# Mutating a minibinder against a bacterial cupin

The target is a cupin from *Marinigracilibium pacificum*, possibly one domain of a larger protein. Its site combines strands and loops with a short helix and the C-terminal tail.

Target sequence: MHRNDKYSEMSKGTVLILDKIVEYTSSAVNKKTIIKKNTGNITAISFDRGEELTQNSLPFDTFIQVMDGKTEVTIDKKSSKLLKGEAIIIPAHSLYTIKASDERCKIIAIIIKSGYENLSLN

The binder has 73 residues, with an N-terminal loop and two helices.

Starting sequence: HLDFASPQDERRFLAFYSYFTNEIRSYRRKLRAARAAGDGAAELEEAADLEYNLRLEEEDLEDFLSVIRRKAQ

Backbone model:
Amino acid sequence: MHRNDKYSEMSKGTVLILDKIVEYTSSAVNKKTIIKKNTGNITAISFDRGEELTQNSLPFDTFIQVMDGKTEVTIDKKSSKLLKGEAIIIPAHSLYTIKASDERCKIIAIIIKSGYENLSLN
Amino acid sequence: HLDFASPQDERRFLAFYSYFTNEIRSYRRKLRAARAAGDGAAELEEAADLEYNLRLEEEDLEDFLSVIRRKAQ
Repeated sequence: MHRNDKYSEMSKGTVLILDKIVEYTSSAVNKKTIIKKNTGNITAISFDRGEELTQNSLPFDTFIQVMDGKTEVTIDKKSSKLLKGEAIIIPAHSLYTIKASDERCKIIAIIIKSGYENLSLN
Repeated sequence: HLDFASPQDERRFLAFYSYFTNEIRSYRRKLRAARAAGDGAAELEEAADLEYNLRLEEEDLEDFLSVIRRKAQ
């Protein structure tokens, strides 16, 4: 039976080859869920050359690691170029863009859903 | 009424609340579309996956609100 991989977690206990989890698609951004729990998620994302992703400000930190190619990550107007194997933490409440300017790229994105336990009430 | 210690705390609360409620709305929309597509095996499997994901997001919202209620006491 075919599973809908778009919304389902990947099978546990099987070796994953990270840069093979998601495929490139011409003129597109693809996403594949690796882990999705109420406490966080891990997603693989591929960008064809010239594609980008702009996210609304999230209330969580986001860890980004490049698994293939190169990417440019802009956080609140400051840009960083990331090569394969490099990573960056996007702070909560930041507007950010991830762009595959020079060549296509694949990343792993990790969000840990916490921080609201630190809110202060009188 | 919640009495936040600072305007920043209130803004952060609203950002968390908005995030969880937007995710729930998004999954509800996708689930309605999947159910409207038919009753075949593939459509039923997609709906079941979406129902699972919707339940996770509802739990996230409830966990968040439970923490806030406890702090407000």

All structures and binding effects here are a model's estimates, not measurements. Each design is built on and compared with the current lead, the best design so far. Mutations made together share one outcome.

## Asp49Asn/Asp60Asn

Is Asp49Asn/Asp60Asn a stronger or weaker binder than the starting design?

Prediction: Stronger, and it becomes the current lead. Both mutations remove negative charge from helix 2. Asn49 keeps the hydrogen bond to target Ser8, while Asn60 trades a salt bridge with target Lys113 for a hydrogen bond to the backbone of target Asn38. That lysine now bonds to binder Tyr19, which may offset the lost charge pair.

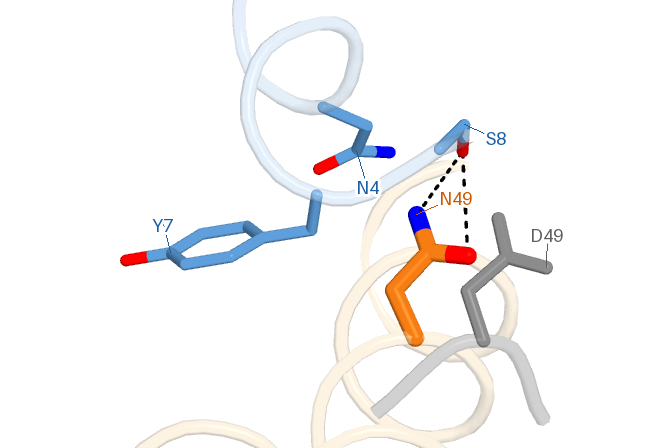
Asp49Asn near target Tyr7 and Ser8, with the old side chain gray, the new one orange and target residues blue. Dashes in these pictures mark polar contacts in a single prediction; the text counts only contacts that most of the models share.

## Phe20Leu/Phe64Leu

Does Phe20Leu/Phe64Leu gain or lose affinity?

Prediction: It loses a great deal. Binder Phe20 rests against target Phe60 and Tyr116, whereas leucine only grazes Tyr116. Leu64 still meets that tyrosine. The smaller side chains probably cover this aromatic patch less well than flat rings do.

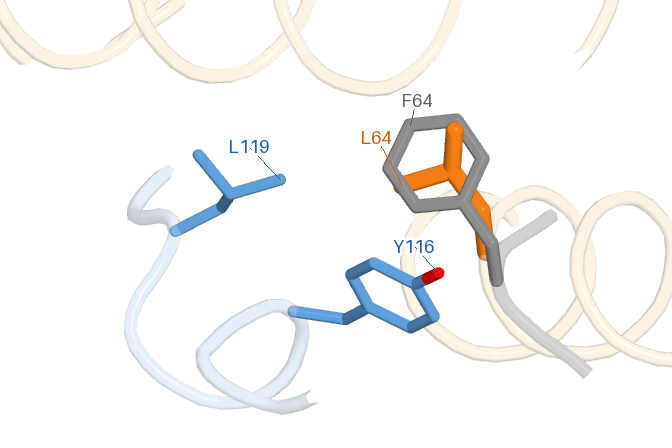
Phe64Leu beside target Tyr116 and Leu119.

## Asp3Pro/Leu56Phe

Is Asp3Pro/Leu56Phe harmful or helpful?

Prediction: Very harmful, with no reliable bound arrangement. In the current lead, Asp3 pairs backbone to backbone with target Asn122, and Leu56 lies along target Lys36, Lys37 and Asn38. Proline lacks a backbone NH and may disrupt the pairing, while phenylalanine may crowd helix 2 against the target.

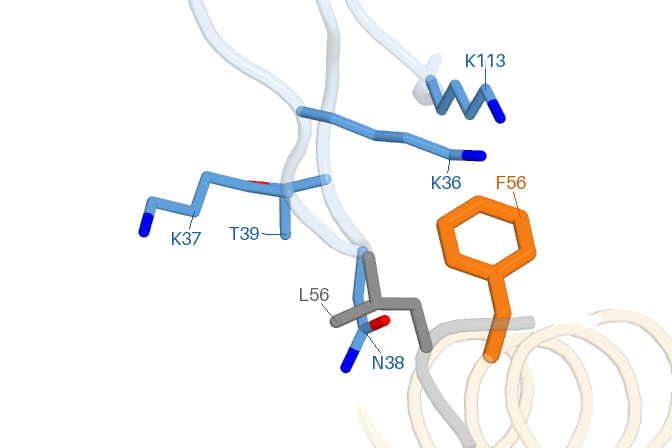
Leu56Phe beside target Lys36, Lys37 and Asn38.

## Tyr27Val/Asn53Phe/Lys71Tyr

Claim: Tyr27Val/Asn53Phe/Lys71Tyr binds better than the current lead. Agree or disagree?

Prediction: Disagree; it binds far worse, and its placement is uncertain. Binder Tyr27 hydrogen-bonds to target Lys36, which binder Asn53 also touches. Lys71, at the end of helix 2, bonds to the backbone of target Glu117 and Leu119. The greasier replacements probably cannot reproduce these polar contacts.

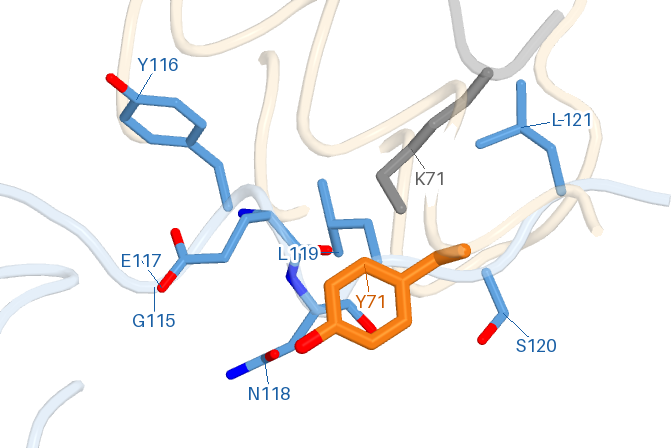
Lys71Tyr, laid onto the lead's pose, near target Glu117 and Leu119.

## Ala5Gln/Phe13Leu/Lys71Val

Is Ala5Gln/Phe13Leu/Lys71Val a stronger or weaker binder?

Prediction: Much weaker. Gln5 loses alanine's backbone pairing with target Ser120. Val71 touches target Leu121 but has no amino group to continue lysine's hydrogen bonds. Leu13 sits more snugly on target Leu119 than phenylalanine does, apparently too little to compensate.

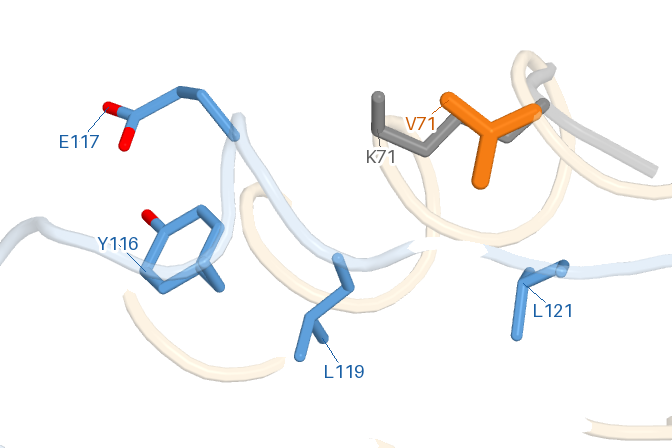
Lys71Val near target Glu117, Leu119 and Leu121.

## Ala5Leu/Glu46Tyr/Glu57Met

Does Ala5Leu/Glu46Tyr/Glu57Met gain or lose affinity?

Prediction: It loses heavily, and no dependable complex emerges. Methionine cannot keep Glu57's salt bridge with target Lys113, and leucine may disturb Ala5's pairing with target Ser120. Glu46 only brushes target Asn4, so it has less contact to lose.

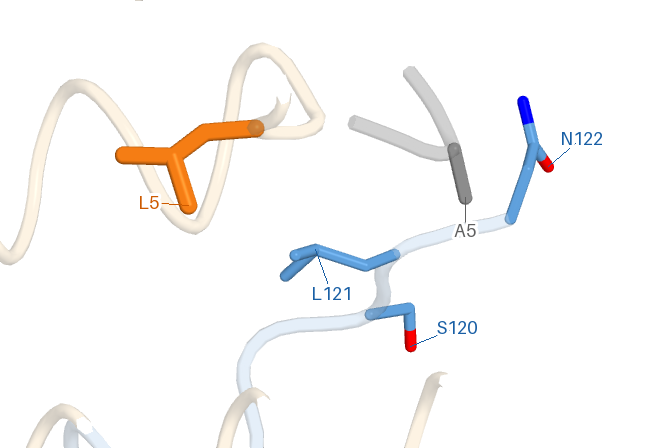
Ala5Leu, laid onto the lead's pose, beside target Ser120, Leu121 and Asn122.

## Leu2Glu/Asp9Asn/Glu57Val

Is Leu2Glu/Asp9Asn/Glu57Val harmful or helpful?

Prediction: Very harmful; the binder's position becomes unclear. Valine removes the charge that pairs with target Lys113. Glu2 would bring charge near hydrophobic target Leu121, and Asn9 may alter aspartate's hydrogen bond to the backbone of target Ser120. Any of these could contribute.

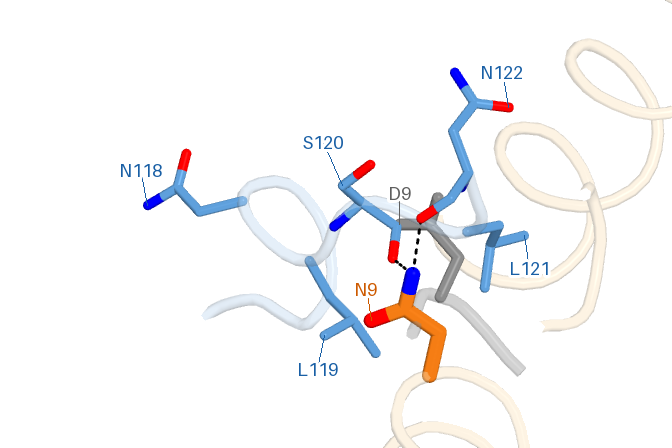
Asp9Asn near target Leu119, Ser120 and Leu121.

## Phe13Trp/Glu46Val/Ile68Met

Claim: Phe13Trp/Glu46Val/Ile68Met improves binding. Agree or disagree?

Prediction: Disagree; it binds far worse, with no trustworthy pose. The original contacts are all faint: Phe13 with target Leu119, Glu46 with target Asn4, and Ile68 with target Tyr116, Leu119 and Leu121. They do not explain so large a loss, though tryptophan may be too bulky.

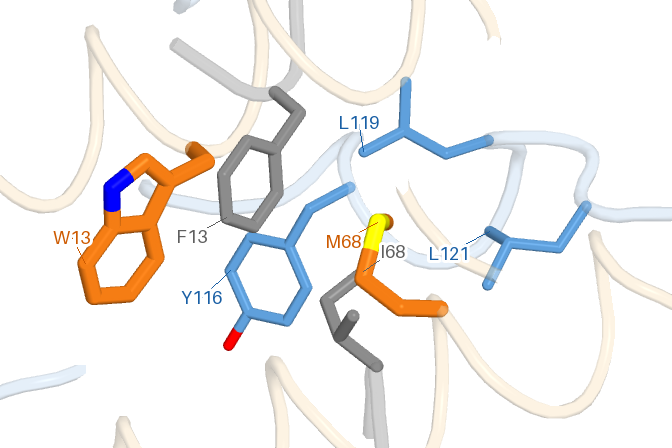
Ile68Met and Phe13Trp, laid onto the lead's pose, near target Tyr116, Leu119 and Leu121.

## Leu2Tyr/Arg12Tyr/Asp63Asn

Is Leu2Tyr/Arg12Tyr/Asp63Asn stronger or weaker than the current lead?

Prediction: Stronger, so it takes over as the lead. Tyr2 settles against target Leu121, which leucine hardly reaches. On helix 1, Tyr12 keeps arginine's contact with target His93 and adds target Leu119. Asn63 gives up a hydrogen bond to target Asn38, but better coverage of the tail's leucines plausibly outweighs that.

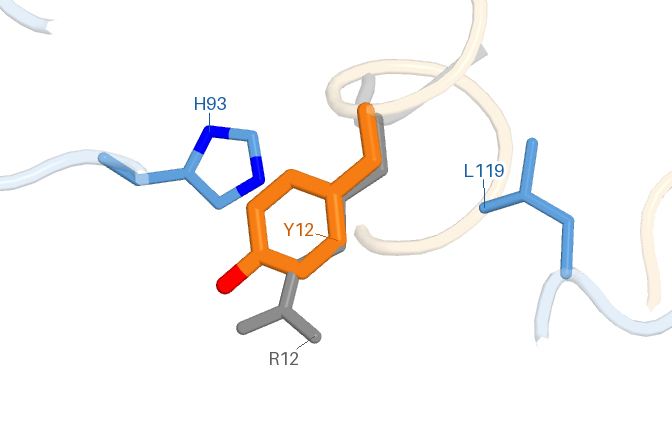
Arg12Tyr beside target His93 and Leu119.

## Ala5Thr/Tyr19Phe/Phe20Tyr

Does Ala5Thr/Tyr19Phe/Phe20Tyr gain or lose affinity?

Prediction: It loses affinity. Phe19 stays on target Leu58, Pro59 and Phe60 but lacks the hydroxyl that bonds to target Lys113. Tyr20 keeps target Phe60 and loses target Tyr116. Thr5 preserves the backbone pairing with target Ser120 and adds hydrogen bonding, so the ring changes are the likelier cause.

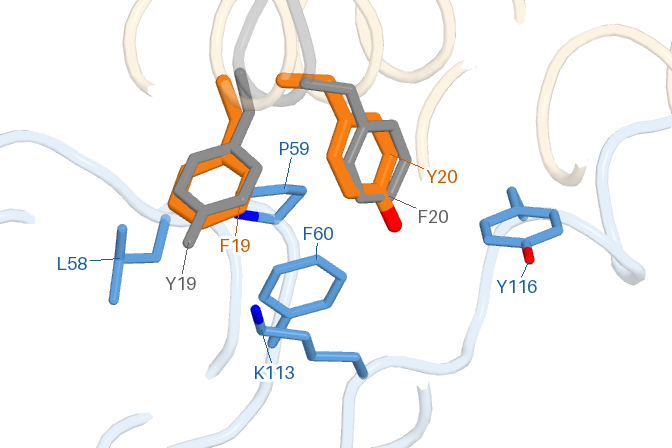
Tyr19Phe and Phe20Tyr near target Phe60, Lys113 and Tyr116.

## Phe13Asn/Phe20Lys/Tyr27Trp

Is Phe13Asn/Phe20Lys/Tyr27Trp harmful or helpful?

Prediction: Very harmful, leaving the binding mode unresolved. Lys20 would put a charge where phenylalanine covers target Phe60 and Tyr116, probably at a high cost in shed water. Asn13 offers target Leu119 little hydrophobic surface, and Trp27 lacks tyrosine's hydroxyl for bonding to target Lys36.

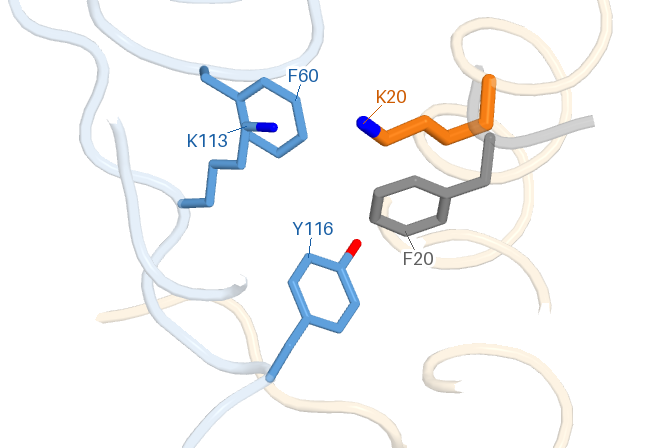
Phe20Lys near target Phe60, Lys113 and Tyr116.

## Ala34Val/Leu61Phe

Claim: Ala34Val/Leu61Phe is a better binder. Agree or disagree?

Prediction: Agree, it binds better and becomes the current lead. Neither position steadily touches the target, before or after. Elsewhere, binder Glu59 gains a hydrogen bond to target Asn38, and binder Asn60 gains one to the backbone of target Lys113. The larger side chains may act indirectly by adjusting how the helices sit.

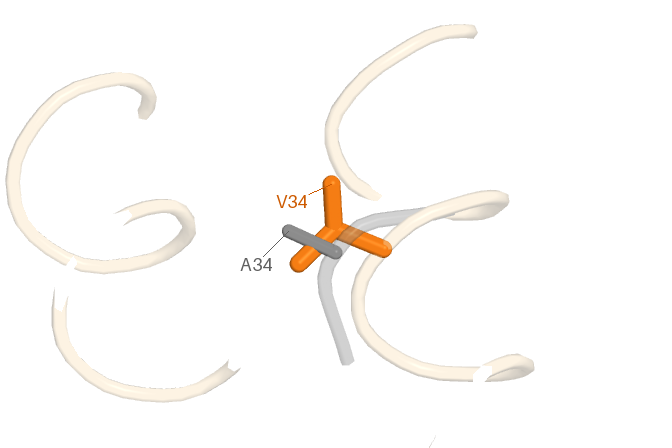
Ala34Val, with no target residue close enough to draw.

## Phe64Trp/Lys71Ala

Is Phe64Trp/Lys71Ala a stronger or weaker binder?

Prediction: Much weaker. Trp64 retains the contact with target Tyr116, but Ala71 loses the hydrogen bonds to the backbone of target Glu117 and Leu119. Binder Phe16 also slips off target Leu119, and binder Phe20 off target Phe60, suggesting that the disturbance spreads to helix 1.

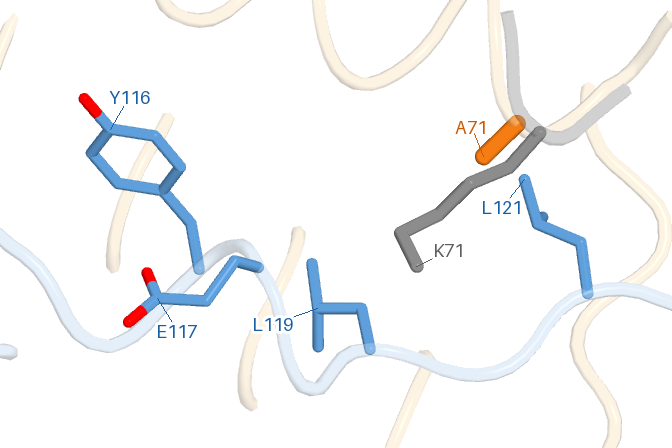
Lys71Ala near target Glu117, Leu119 and Leu121.

## Ala15Ser/Leu44Glu

Does Ala15Ser/Leu44Glu gain or lose affinity?

Prediction: Neither; affinity is about the same, and the current lead stays. Serine, like alanine, only skims target Pro59 and His93, and binder position 44 makes no lasting contact either way. These peripheral positions seem to tolerate polarity.

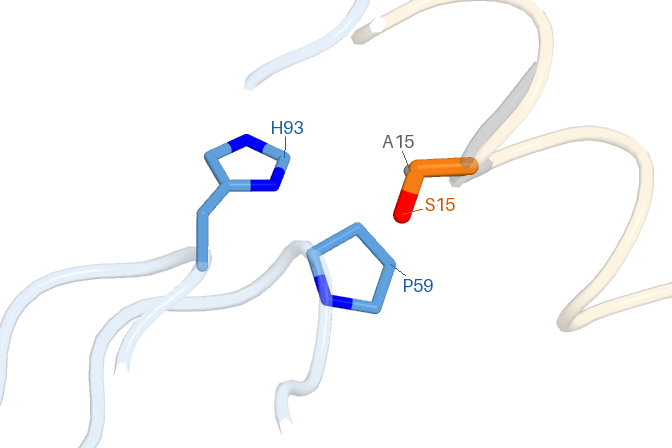
Ala15Ser near target Pro59 and His93.

## Phe20Trp/Asn49Asp

Is Phe20Trp/Asn49Asp harmful or helpful?

Prediction: Harmful, apparently. Trp20 still meets target Phe60 and Tyr116, and Asp49 still meets target Tyr7, so their own contacts do not explain it. Binder Leu56, however, loses target Lys37 and Asn38. The larger ring or the restored charge may shift helix 2.

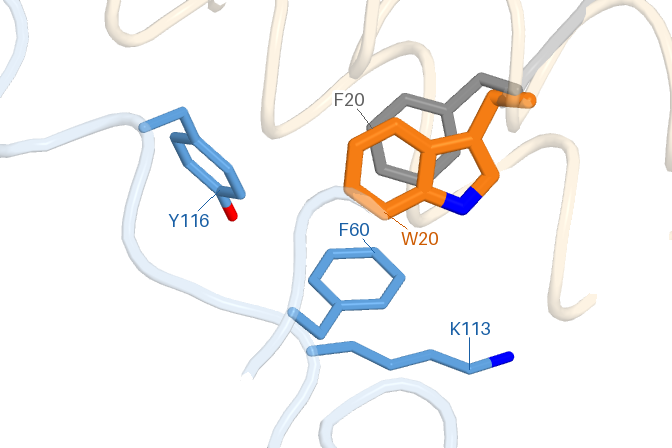
Phe20Trp near target Phe60, Lys113 and Tyr116.

## Asp9Gln/Glu57Gln/Glu59Ile

Claim: Asp9Gln/Glu57Gln/Glu59Ile beats the current lead. Agree or disagree?

Prediction: Disagree; it binds worse. Gln9 keeps the bond to target Ser120, but Gln57 loses the salt bridge with target Lys113, and Ile59 cannot hydrogen-bond to target Asn38. Binder Asn60 also loses bonds to target Lys113 and Tyr116, suggesting an interdependent polar network.

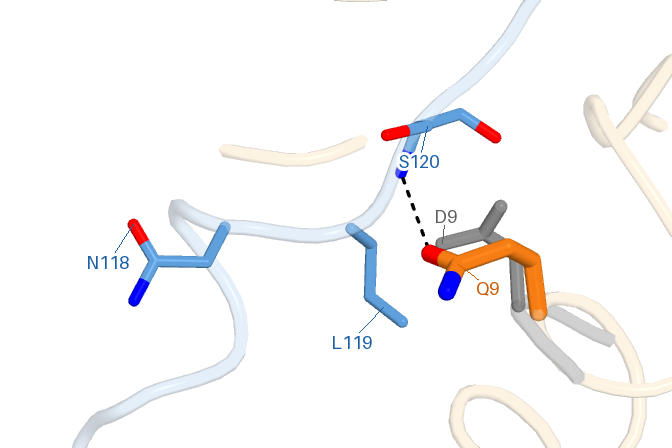
Asp9Gln near target Asn118, Leu119 and Ser120.

## Glu45Met/Arg55Tyr

Is Glu45Met/Arg55Tyr a stronger or weaker binder?

Prediction: Neither; it is about on par and is not carried forward. Met45 exchanges glutamate's glancing contact with target Arg3 for packing against target Tyr7, while binder position 55 still has no steady partner. Extra contact at this edge seems to add little.

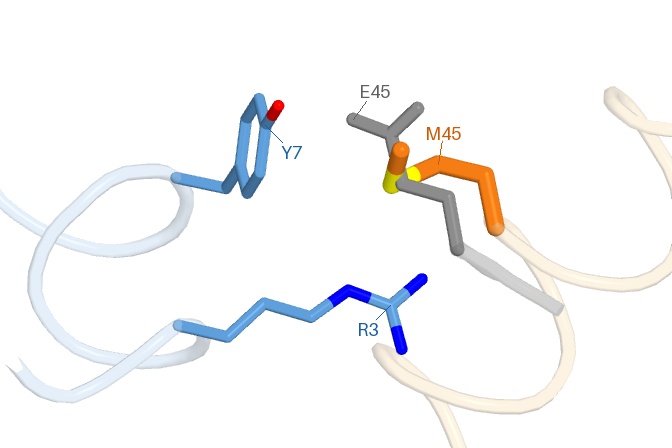
Glu45Met near target Arg3 and Tyr7.

## What does this target want from a binder?

The best design overall carries Leu2Tyr/Arg12Tyr/Ala34Val/Asp49Asn/Asp60Asn/Leu61Phe/Asp63Asn and is predicted to bind far better than the start.

Final sequence: HYDFASPQDERYFLAFYSYFTNEIRSYRRKLRAVRAAGDGAAELEEAANLEYNLRLEEENFENFLSVIRRKAQ

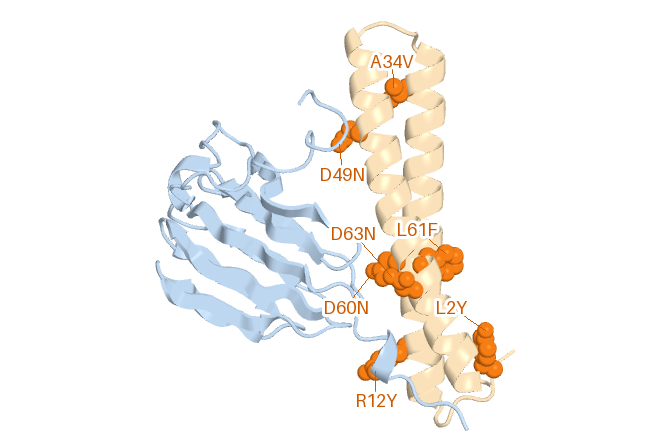
The final complex, with the target pale blue, the binder pale orange and side chains that differ from the start as orange spheres.

No mutation is tested alone, so preferences at single positions are inferences. The predictions favor an aromatic center: binder Phe16, Tyr19, Phe20 and Phe64 over the patch formed by target Pro59, Phe60 and Tyr116. Along the target's tail, they favor backbone pairing through binder Asp3 and Ala5, hydrogen bonds from binder Lys71, and tyrosines at binder positions 2 and 12 to cover the leucines.

Around target Asn38 and Lys113, they favor polar partners: binder Glu57, Glu59, a neutral Asn60 and the Tyr19 hydroxyl. Away from the interface, they favor the larger hydrophobic pair of binder Val34 and Phe61.

The changes to avoid are replacements of binder Ala5, Phe13, Phe20, Glu57 or Lys71, since every design altering one of them is predicted to bind worse, even when position 20 remains aromatic.